Biochemist: The target is a DUF2949 domain-containing protein from Prochlorococcus.

Target sequence: MINTINSINPPSTELCNFIIDNLGISQGALELGIKRSCLENSPLPIVMWSYGLITLSQLKIILLWLKNN

Starting antibody Fv, numbered sequentially along each chain: VH: EVQLVQSGAEVKKPGASVKVSCKASGYTFTDYDIHWVRQAPGQGLEWIGGILLLDDVTVYRRKFQGRVTMTADTSTSTVYMELSSLRSEDTAVYYCARELFQGGFDVWGQGTLVTVSS VL: DVQVTQSPSSLSASVGDRVTITCRSSQSIQEGFGINMLSWYLHKPGKAPQLLIYEASNRASGVPDRFSGSGSGTDFTLTISSLQPEDFATYYCMQIGVEGNTFGQGTKVEIK

Modelled complex:
């Protein structure tokens, strides 16, 4: 995992829509996840799991979706 | 034919580290996630964490975050769990298990007894 | 924190009895797609745990049909319709949540 100073690394619109539309995650939780993903230069699903914003099952659903899209 | 075979029992002093191995056979190693579960004497089962092999992602229960590291060697189809800063409360049988379905750990290793005593 | 509590903690039964074990979560757990992420395990001393039920109600391969799971939300039940000698063991439910996989404290089923 690589940390980059000044890096902005926003998650794709498709991923964000999938999370909102299919997992019942609030817009606020998604926005916190996006902010932390960018600050830590870490993938959005991993960050959301680590902050307790999604369940382990939801993490696996997102990871599976990413493999297929 | 699907098997998980773990390394042998360990005796450690408080403050040390232990690394337990789990060798998989009989299936495509990277297709399934591997989890670690322990049972302390007289206690129930406790999930420690897992490695999502296809995604190269590790997830840990919060109480173990910072003390546990899970790694895999795909060339030997082996997963490792290292637990550091051992305490007497870490005395337990440690199991690895394959996850076939979400929450369905269908194949388990034989268990590895780790004893932490002064 | 999510707590998963089984009832009873232990029970005594005879071969042929109907046995019911419950598993209750401190919070309702319903994942996307309406799936209840709860599984049941059997554990005997000196042996590895054995998967019985996944996703609340699906029997794992090779598990006899006397084992069934039901429930949703916060309350789940494992039923053994006619207890057999090999069924005396400790049973655990496991729930997937924001803290990962959480086992119940176990239910020991003993010979009466």
């Amino acid at each position: 995992m690589i940390n980059t100073i000044n890096s902005i690394n926003p998650p794709s619109t498709e991923l964000c829509n999938f999370i909102i539309d299919n997992l019942g995650i609030s817009q606020g939780a998604l926005e916190l996840g996006i902010k932390r993903s960018c600050l830590e230069n870490s993938p959005l699903p991993i960050v959301m799991w680590s902050y307790g914003l999604i369940t382990l099952s939801q993490l696996k659903i997102i990871l599976l979706w990413l493999k297929n899209n | 034919e699907v098997q998980l075979v773990q390394s042998g029992a360990e005796v450690k002093k408080p403050g040390a580290s232990v690394k337990v191995s789990c060798k998989a056979s009989g299936y495509t190693f990277t297709d399934y996630d591997i989890h670690w579960v322990r049972q302390a004497p007289g206690q129930g089962l406790e999930w420690i964490g897992g490695i999502l092999l296809l995604d190269d992602v590790t997830v840990y229960r919060r109480k173990f975050q910072g003390r546990v590291t899970m790694t895999a060697d795909t060339s030997t189809s082996t997963v490792y769990m290292e637990l550091s800063s051992l305490r007497s409360e870490d005395t337990a049988v440690y199991y690895c298990a394959r996850e076939l379905f979400q929450g369905g750990f269908d194949v388990w290793g034989q268990g590895t007894l780790v004893t932490v005593s002064s | 924190d999510v707590q998963v509590t089984q009832s009873p903690s232990s029970l005594s039964a005879s071969v042929g009895d109907r046995v019911t074990i419950t598993c209750r979560s401190s919070q309702s757990i319903q994942e996307g797609f309406g799936i209840n992420m709860l599984s049941w395990y059997l554990h005997k001393p000196g042996k590895a745990p054995q998967l019985l039920i996944y996703e609340a109600s699906n029997r794992a391969s090779g598990v006899p049909d006397r084992f069934s799971g039901s429930g949703s939300g916060t309350d789940f039940t494992l039923t053994i319709s006619s207890l057999q000698p090999e069924d005396f063991a400790t049973y655990y439910c496991m729930q997937i949540g924001v803290e990962g996989n959480t086992f119940g404290q176990g239910t020991k089923v003993e010979i009466k």

Structural biologist: All structures and binding outcomes here come from predictions of the complex, not from measurements.

Biochemist: What comes of the first trial, light Ile96 to Val with light Gly100 to Ala?

Structural biologist: It ranks lower than the start, which remains the current lead. Light Ile96 rests against target Leu56 and Ser57, while light Gly100 grazes target Trp49 and Leu56. The variant cannot be placed reliably, so its contacts are unknown.

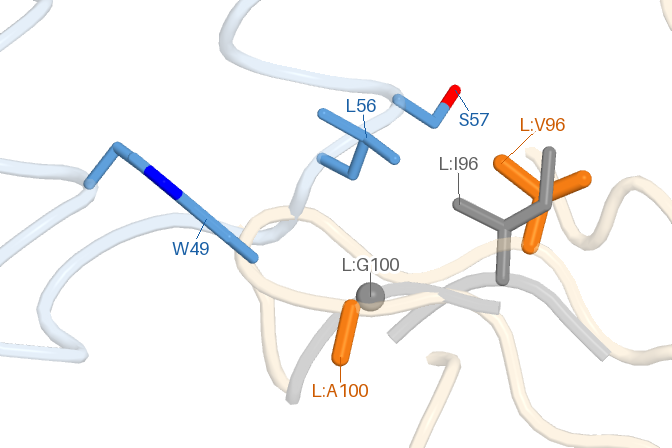
Light Ile96 to Val and Gly100 to Ala on the earlier pose, with old side chains gray, new ones orange, and target Trp49, Leu56 and Ser57 blue. These views use one predicted model apiece and draw its polar contacts as dashes; the text counts only contacts that most of the models share.

Biochemist: And heavy Gln102 to Leu, in CDR-H3?

Structural biologist: That ranks higher and becomes the current lead. Leucine gives up a hydrogen bond to target Ser57, keeps the packing against Ser57 and Lys60, and reaches Ile61. Neighbouring heavy Phe101 also settles against target Lys60, Ile61 and Leu64, suggesting that this helix face favors nonpolar partners.

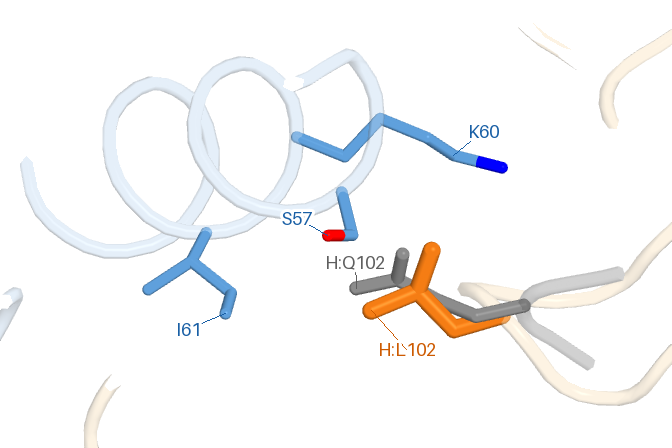
Heavy Gln102 to Leu beside target Ser57, Lys60 and Ile61.

Biochemist: What about heavy Asp55 to Phe, in CDR-H2?

Structural biologist: By the model, it is far less likely to bind. The aspartate touches target Leu63 and forms a salt bridge with Lys67. Phenylalanine cannot pair with that charge, but without a dependable pose the cause stays uncertain.

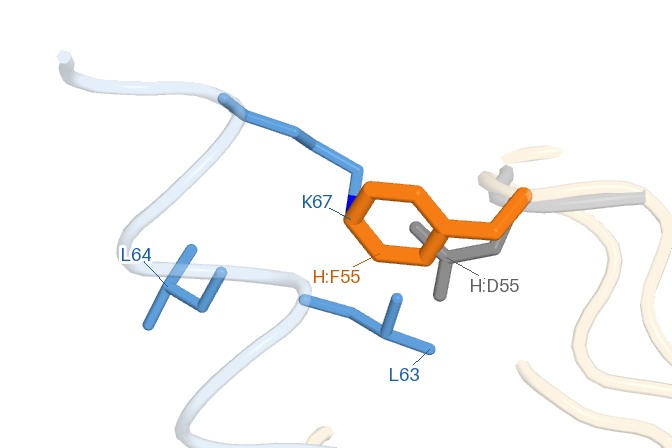
Heavy Asp55 to Phe on the earlier pose, with target Leu63, Leu64 and Lys67.

Biochemist: Suppose heavy Asp55 to Phe comes with light Met37 to Tyr, in CDR-L1?

Structural biologist: The pair ranks far higher, and both edits enter the current lead. Heavy Phe55 trades the salt bridge for packing across target Leu63, Leu64 and Lys67. Light Tyr37 touches target Ser57, as methionine does. Heavy Val57 gains target Leu63, and heavy Phe101 adds a backbone hydrogen bond to target Lys60, though light Phe33 loses its packing with target Leu23. Since the phenylalanine alone fares badly, the tyrosine matters in this combination, although its own contact does not explain why.

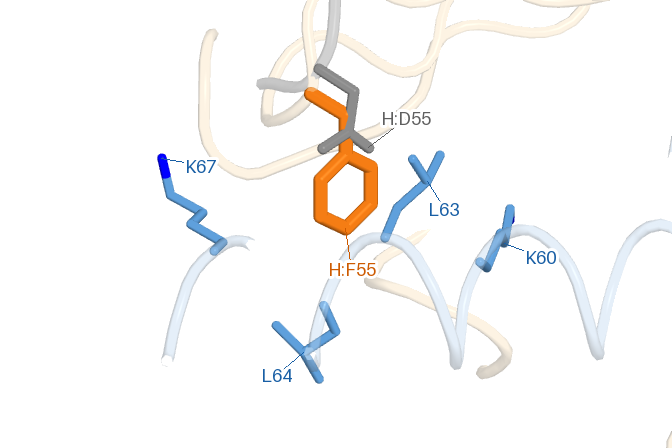
Heavy Asp55 to Phe among target Lys60, Leu63, Leu64 and Lys67.

Biochemist: How does heavy Phe55 to Glu fare?

Structural biologist: It ranks far lower. Glutamate keeps target Leu63 but loses Leu64 and Lys67, forming no salt bridge. A new hydrogen bond from heavy Arg62 to the backbone of target Ser50 apparently cannot replace the ring's broad nonpolar contact.

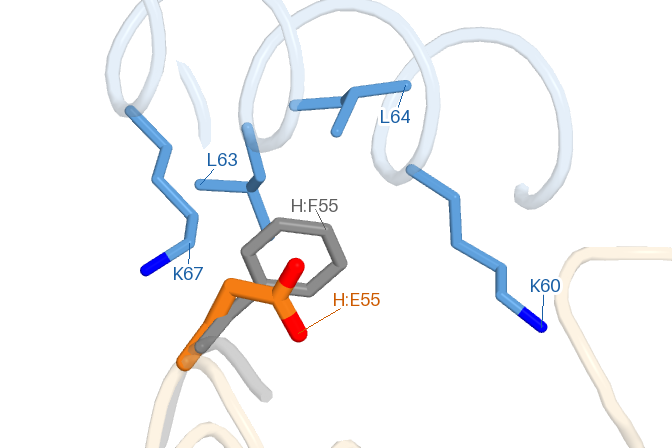
Heavy Phe55 to Glu with target Lys60, Leu63, Leu64 and Lys67.

Biochemist: And heavy Phe55 to Asn with heavy Leu102 to Ile?

Structural biologist: Binding is far less likely, by the model, and the placement is uncertain. Removing the ring from target Leu63 and Leu64 could hurt, as could moving the side chain's branch point near target Ile61. This trial cannot separate them.

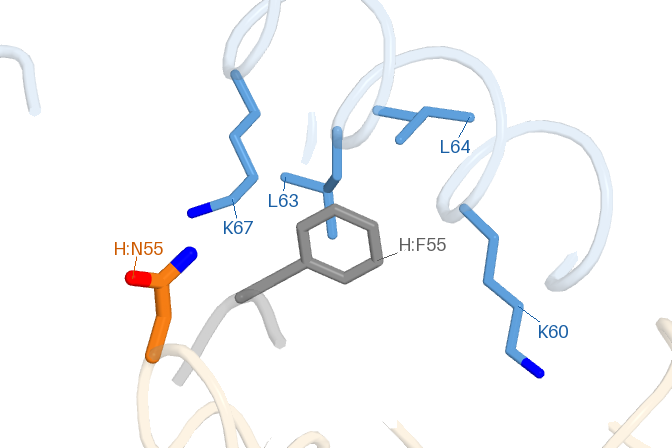
Heavy Phe55 to Asn on the earlier pose, with target Lys60, Leu63, Leu64 and Lys67.

Biochemist: What happens with heavy Leu52 to Trp and light Gly97 to Ile?

Structural biologist: They rank far lower, with no trustworthy pose. In the current lead, heavy Leu52 lies against target Lys60, and light Gly97 shares a backbone-to-backbone hydrogen bond with target Leu56. Both edits add bulk, so either might crowd a close fit.

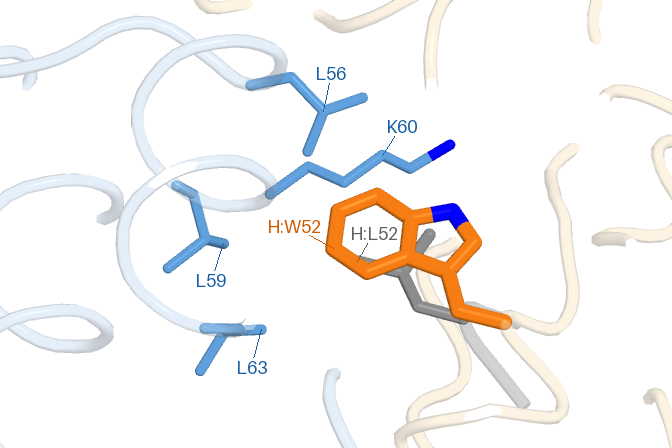
Heavy Leu52 to Trp near target Leu56, Leu59, Lys60 and Leu63.

Biochemist: How about heavy Phe55 to Asp with light Ile96 to Asn?

Structural biologist: That variant ranks lower. Heavy Asp55 regains the salt bridge with target Lys67 but misses Leu64, and heavy Val57 loses target Leu63. In CDR-L3, light Asn96 keeps the packing with target Leu56 and Ser57 and adds hydrogen bonds to both. The polar gains seem not to cover the lost packing.

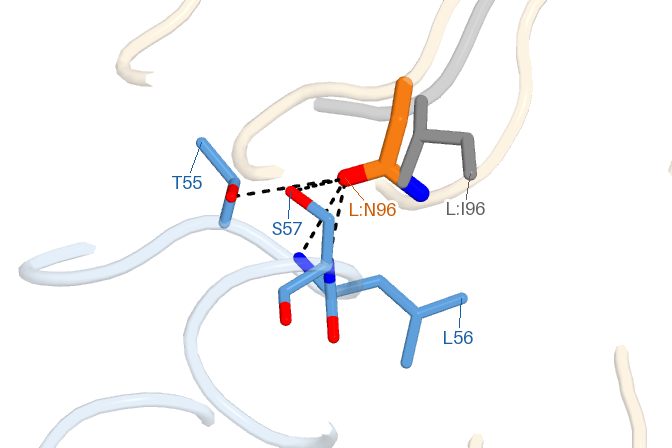
Light Ile96 to Asn beside target Thr55, Leu56 and Ser57.

Biochemist: And light Tyr37 to Ile with light Gly100 to Asp?

Structural biologist: The model rates this far less likely to bind and cannot settle its position. One edit removes the ring beside target Ser57, and the other puts a charge near nonpolar target Trp49 and Leu56. Either could be costly.

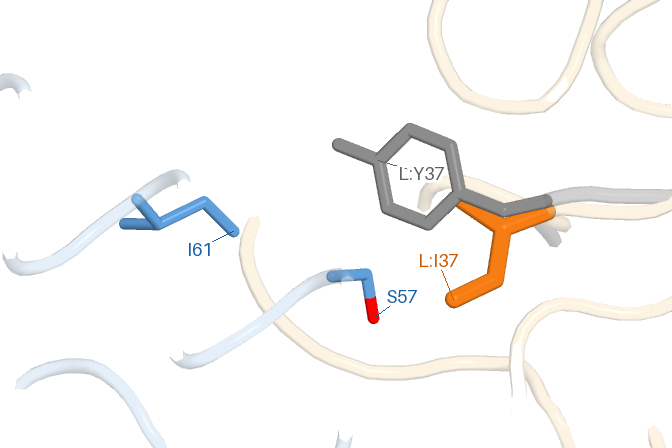
Light Tyr37 to Ile on the earlier pose, with target Ser57 and Ile61.

Biochemist: What does heavy Asp33 to Asn do, in CDR-H1?

Structural biologist: It ranks far lower and leaves the pose in doubt. In the current lead, heavy Asp33 forms a salt bridge with target Lys60. Asparagine is similar in size but neutral, which points to the charge as the important feature.

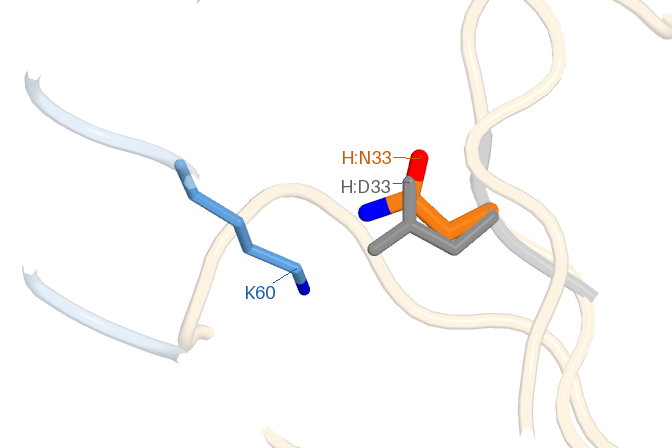
Heavy Asp33 to Asn on the earlier pose, with target Lys60.

Biochemist: And heavy Asp33 to Lys?

Structural biologist: This also ranks far lower, with no reliable placement. Lysine might repel target Lys60, but losing the salt bridge would account for both substitutions.

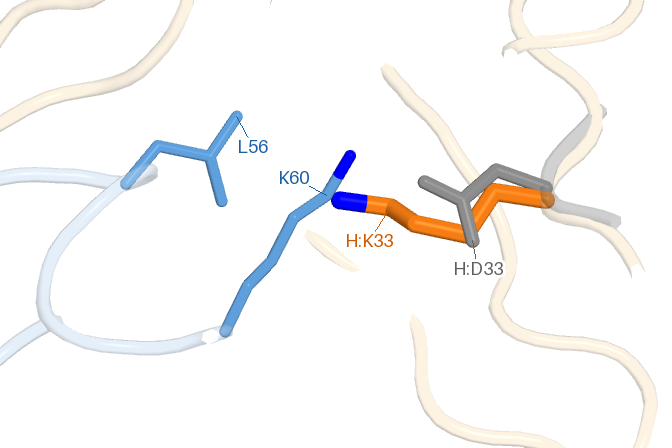
Heavy Asp33 to Lys on the earlier pose, with target Leu56 and Lys60.

Biochemist: What follows from heavy His35 to Ser with heavy Leu102 to Asn?

Structural biologist: A design far less likely to bind, by the model. Beforehand, heavy His35 only brushes target Lys60, while heavy Leu102 covers target Ser57, Lys60 and Ile61. Neither replacement holds a consistent contact. The binder shifts, and heavy Phe101 loses its hydrogen bond to target Lys60, so one or both original side chains probably help seat CDR-H3.

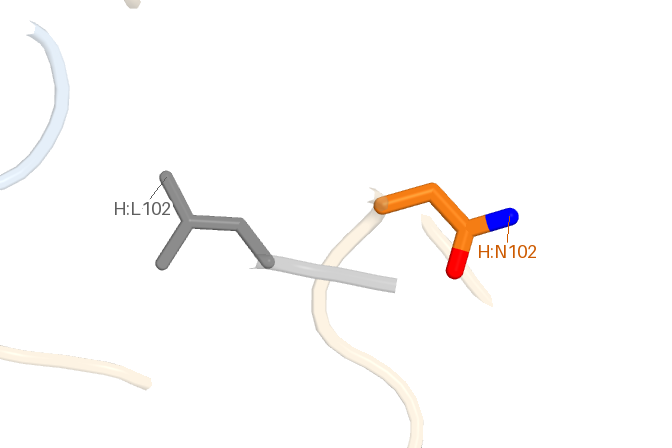
Heavy Leu102 to Asn, with the old binder laid onto the new pose and no target residue drawn.

Biochemist: How do heavy Phe55 to Tyr and heavy Leu102 to Gln compare with the current lead?

Structural biologist: Together they rank far lower, and their new contacts are uncertain. Both bring polar groups toward nonpolar surface, around target Leu63 and Leu64 for one and Ile61 for the other. Glutamine already trails leucine in the second trial, so the tyrosine cannot be singled out.

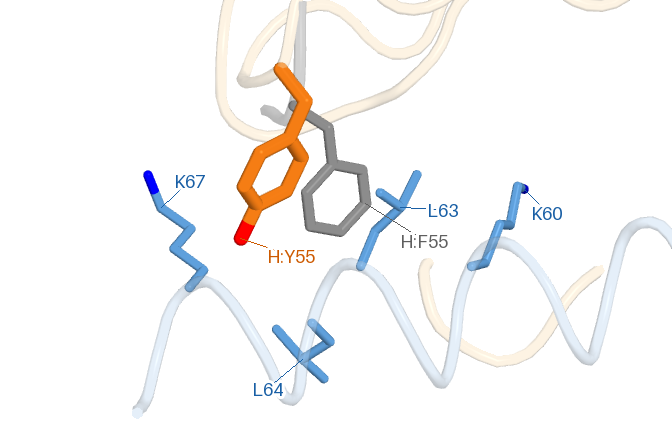
Heavy Phe55 to Tyr on the earlier pose, with target Lys60, Leu63, Leu64 and Lys67.

Biochemist: What about heavy Phe101 to Tyr with light Glu31 to Gly?

Structural biologist: That ranks far lower, without a credible pose. Heavy Phe101 nestles among target Lys60, Ile61 and Leu64, where a hydroxyl may fit poorly. Light Glu31 only skims target Leu23, but glycine could loosen its loop.

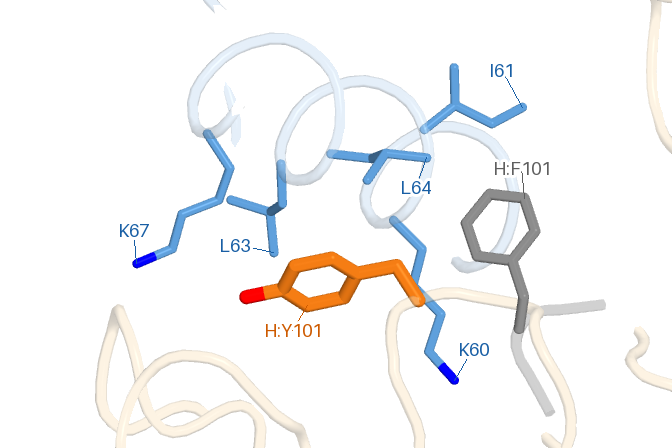
Heavy Phe101 to Tyr with target Lys60, Ile61, Leu63, Leu64 and Lys67.

Biochemist: And heavy Leu52 to Glu with heavy Val57 to Phe?

Structural biologist: Predicted binding becomes far less likely, and no clear pose emerges. The leucine leans on target Lys60, and the valine on target Ile46 and Leu63. Glutamate may be a poor partner for the lysine's hydrocarbon stem, or phenylalanine too large for the valine's space.

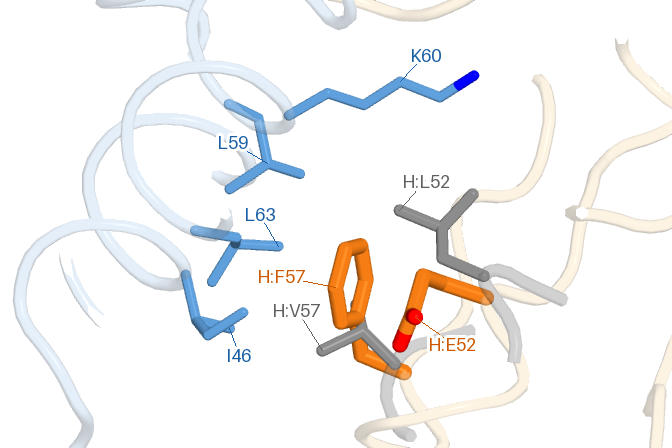
Heavy Val57 to Phe and Leu52 to Glu on the earlier pose, with target Ile46, Leu59, Lys60 and Leu63.

Biochemist: Where does heavy Phe55 to Asp with light Ile96 to Leu rank?

Structural biologist: Far lower. Heavy Asp55 again pairs with target Lys67 and misses Leu64, while heavy Val57 loses target Leu63. Light Leu96 keeps target Ser57 but loses Leu56. The matching variant with light Asn96 falls less, suggesting that contact with target Leu56 matters.

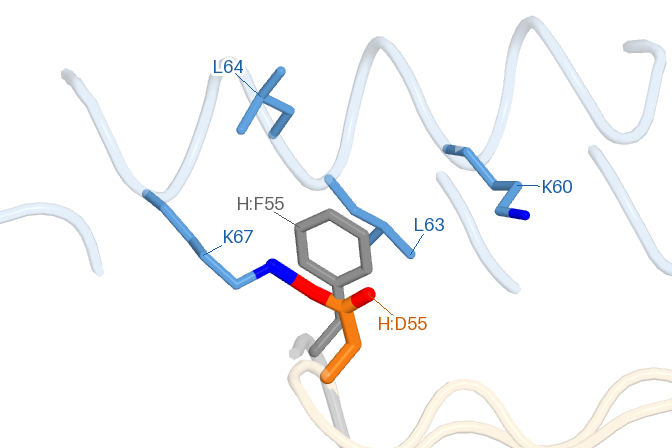
Heavy Phe55 to Asp with target Lys60, Leu63, Leu64 and Lys67.

Biochemist: What about light Gly32 to Ser with light Phe33 to Trp, in CDR-L1?

Structural biologist: The pair ranks higher and joins the current lead. Both old residues make only glancing contact with target Asn22 and Leu23. Light Ser32 now hydrogen-bonds to the backbone of target Leu23 and Gly24, and the larger light Trp33 spans target Leu23, Gln58 and Ile61. Light Glu31 gains a hydrogen bond to target Gln58, while heavy Leu102 loses target Ile61. Engaging the target loop probably helps, though neither edit is tested alone.

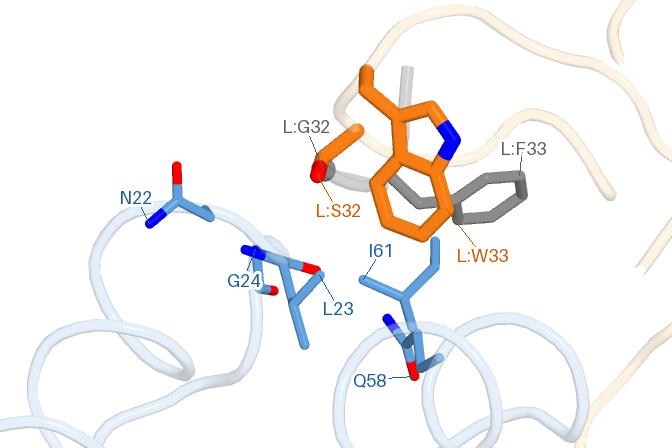
Light Phe33 to Trp and Gly32 to Ser with target Asn22, Leu23, Gly24, Gln58 and Ile61.

Biochemist: Which design is best overall?

Structural biologist: That one, which ranks far higher than the start and has a confidently predicted interface. It carries heavy Asp55 to Phe and Gln102 to Leu, plus light Gly32 to Ser, Phe33 to Trp and Met37 to Tyr.

Its sequence: VH: EVQLVQSGAEVKKPGASVKVSCKASGYTFTDYDIHWVRQAPGQGLEWIGGILLLFDVTVYRRKFQGRVTMTADTSTSTVYMELSSLRSEDTAVYYCARELFLGGFDVWGQGTLVTVSS VL: DVQVTQSPSSLSASVGDRVTITCRSSQSIQESWGINYLSWYLHKPGKAPQLLIYEASNRASGVPDRFSGSGSGTDFTLTISSLQPEDFATYYCMQIGVEGNTFGQGTKVEIK

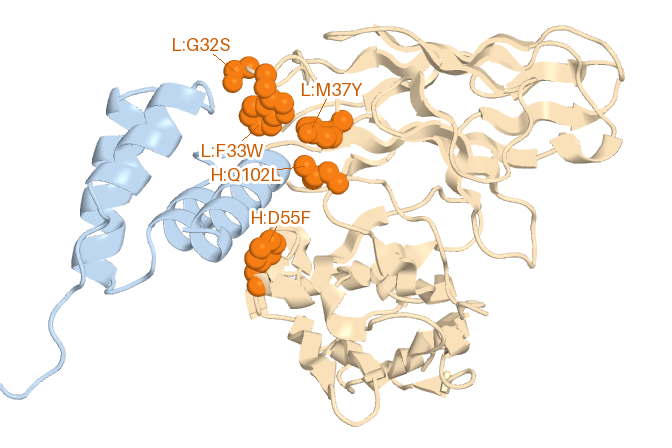
The final complex, with the target pale blue, the binder pale orange and side chains that differ from the start as orange spheres.

Biochemist: So what does this target want from a binder?

Structural biologist: The predictions favor negative charge at target Lys60, from heavy Asp33 and Glu99, though only the former is tested. Around it they favor nonpolar packing: heavy Phe55 and Phe101 over the helix bearing target Leu64, with heavy Leu102 alongside. Heavy Phe55 is favored only with light Tyr37 present. Light Ile96 and Gly97 hold target Leu56, while a small hydrogen-bonding residue and a large aromatic, light Ser32 and Trp33, engage the loop at target Leu23.

They disfavor neutralizing or reversing heavy Asp33, and swapping heavy Phe55 or Leu102 for polar residues. Extra bulk at heavy Leu52 and Val57 or light Gly97 and Gly100 also looks risky, though that evidence comes only from paired edits.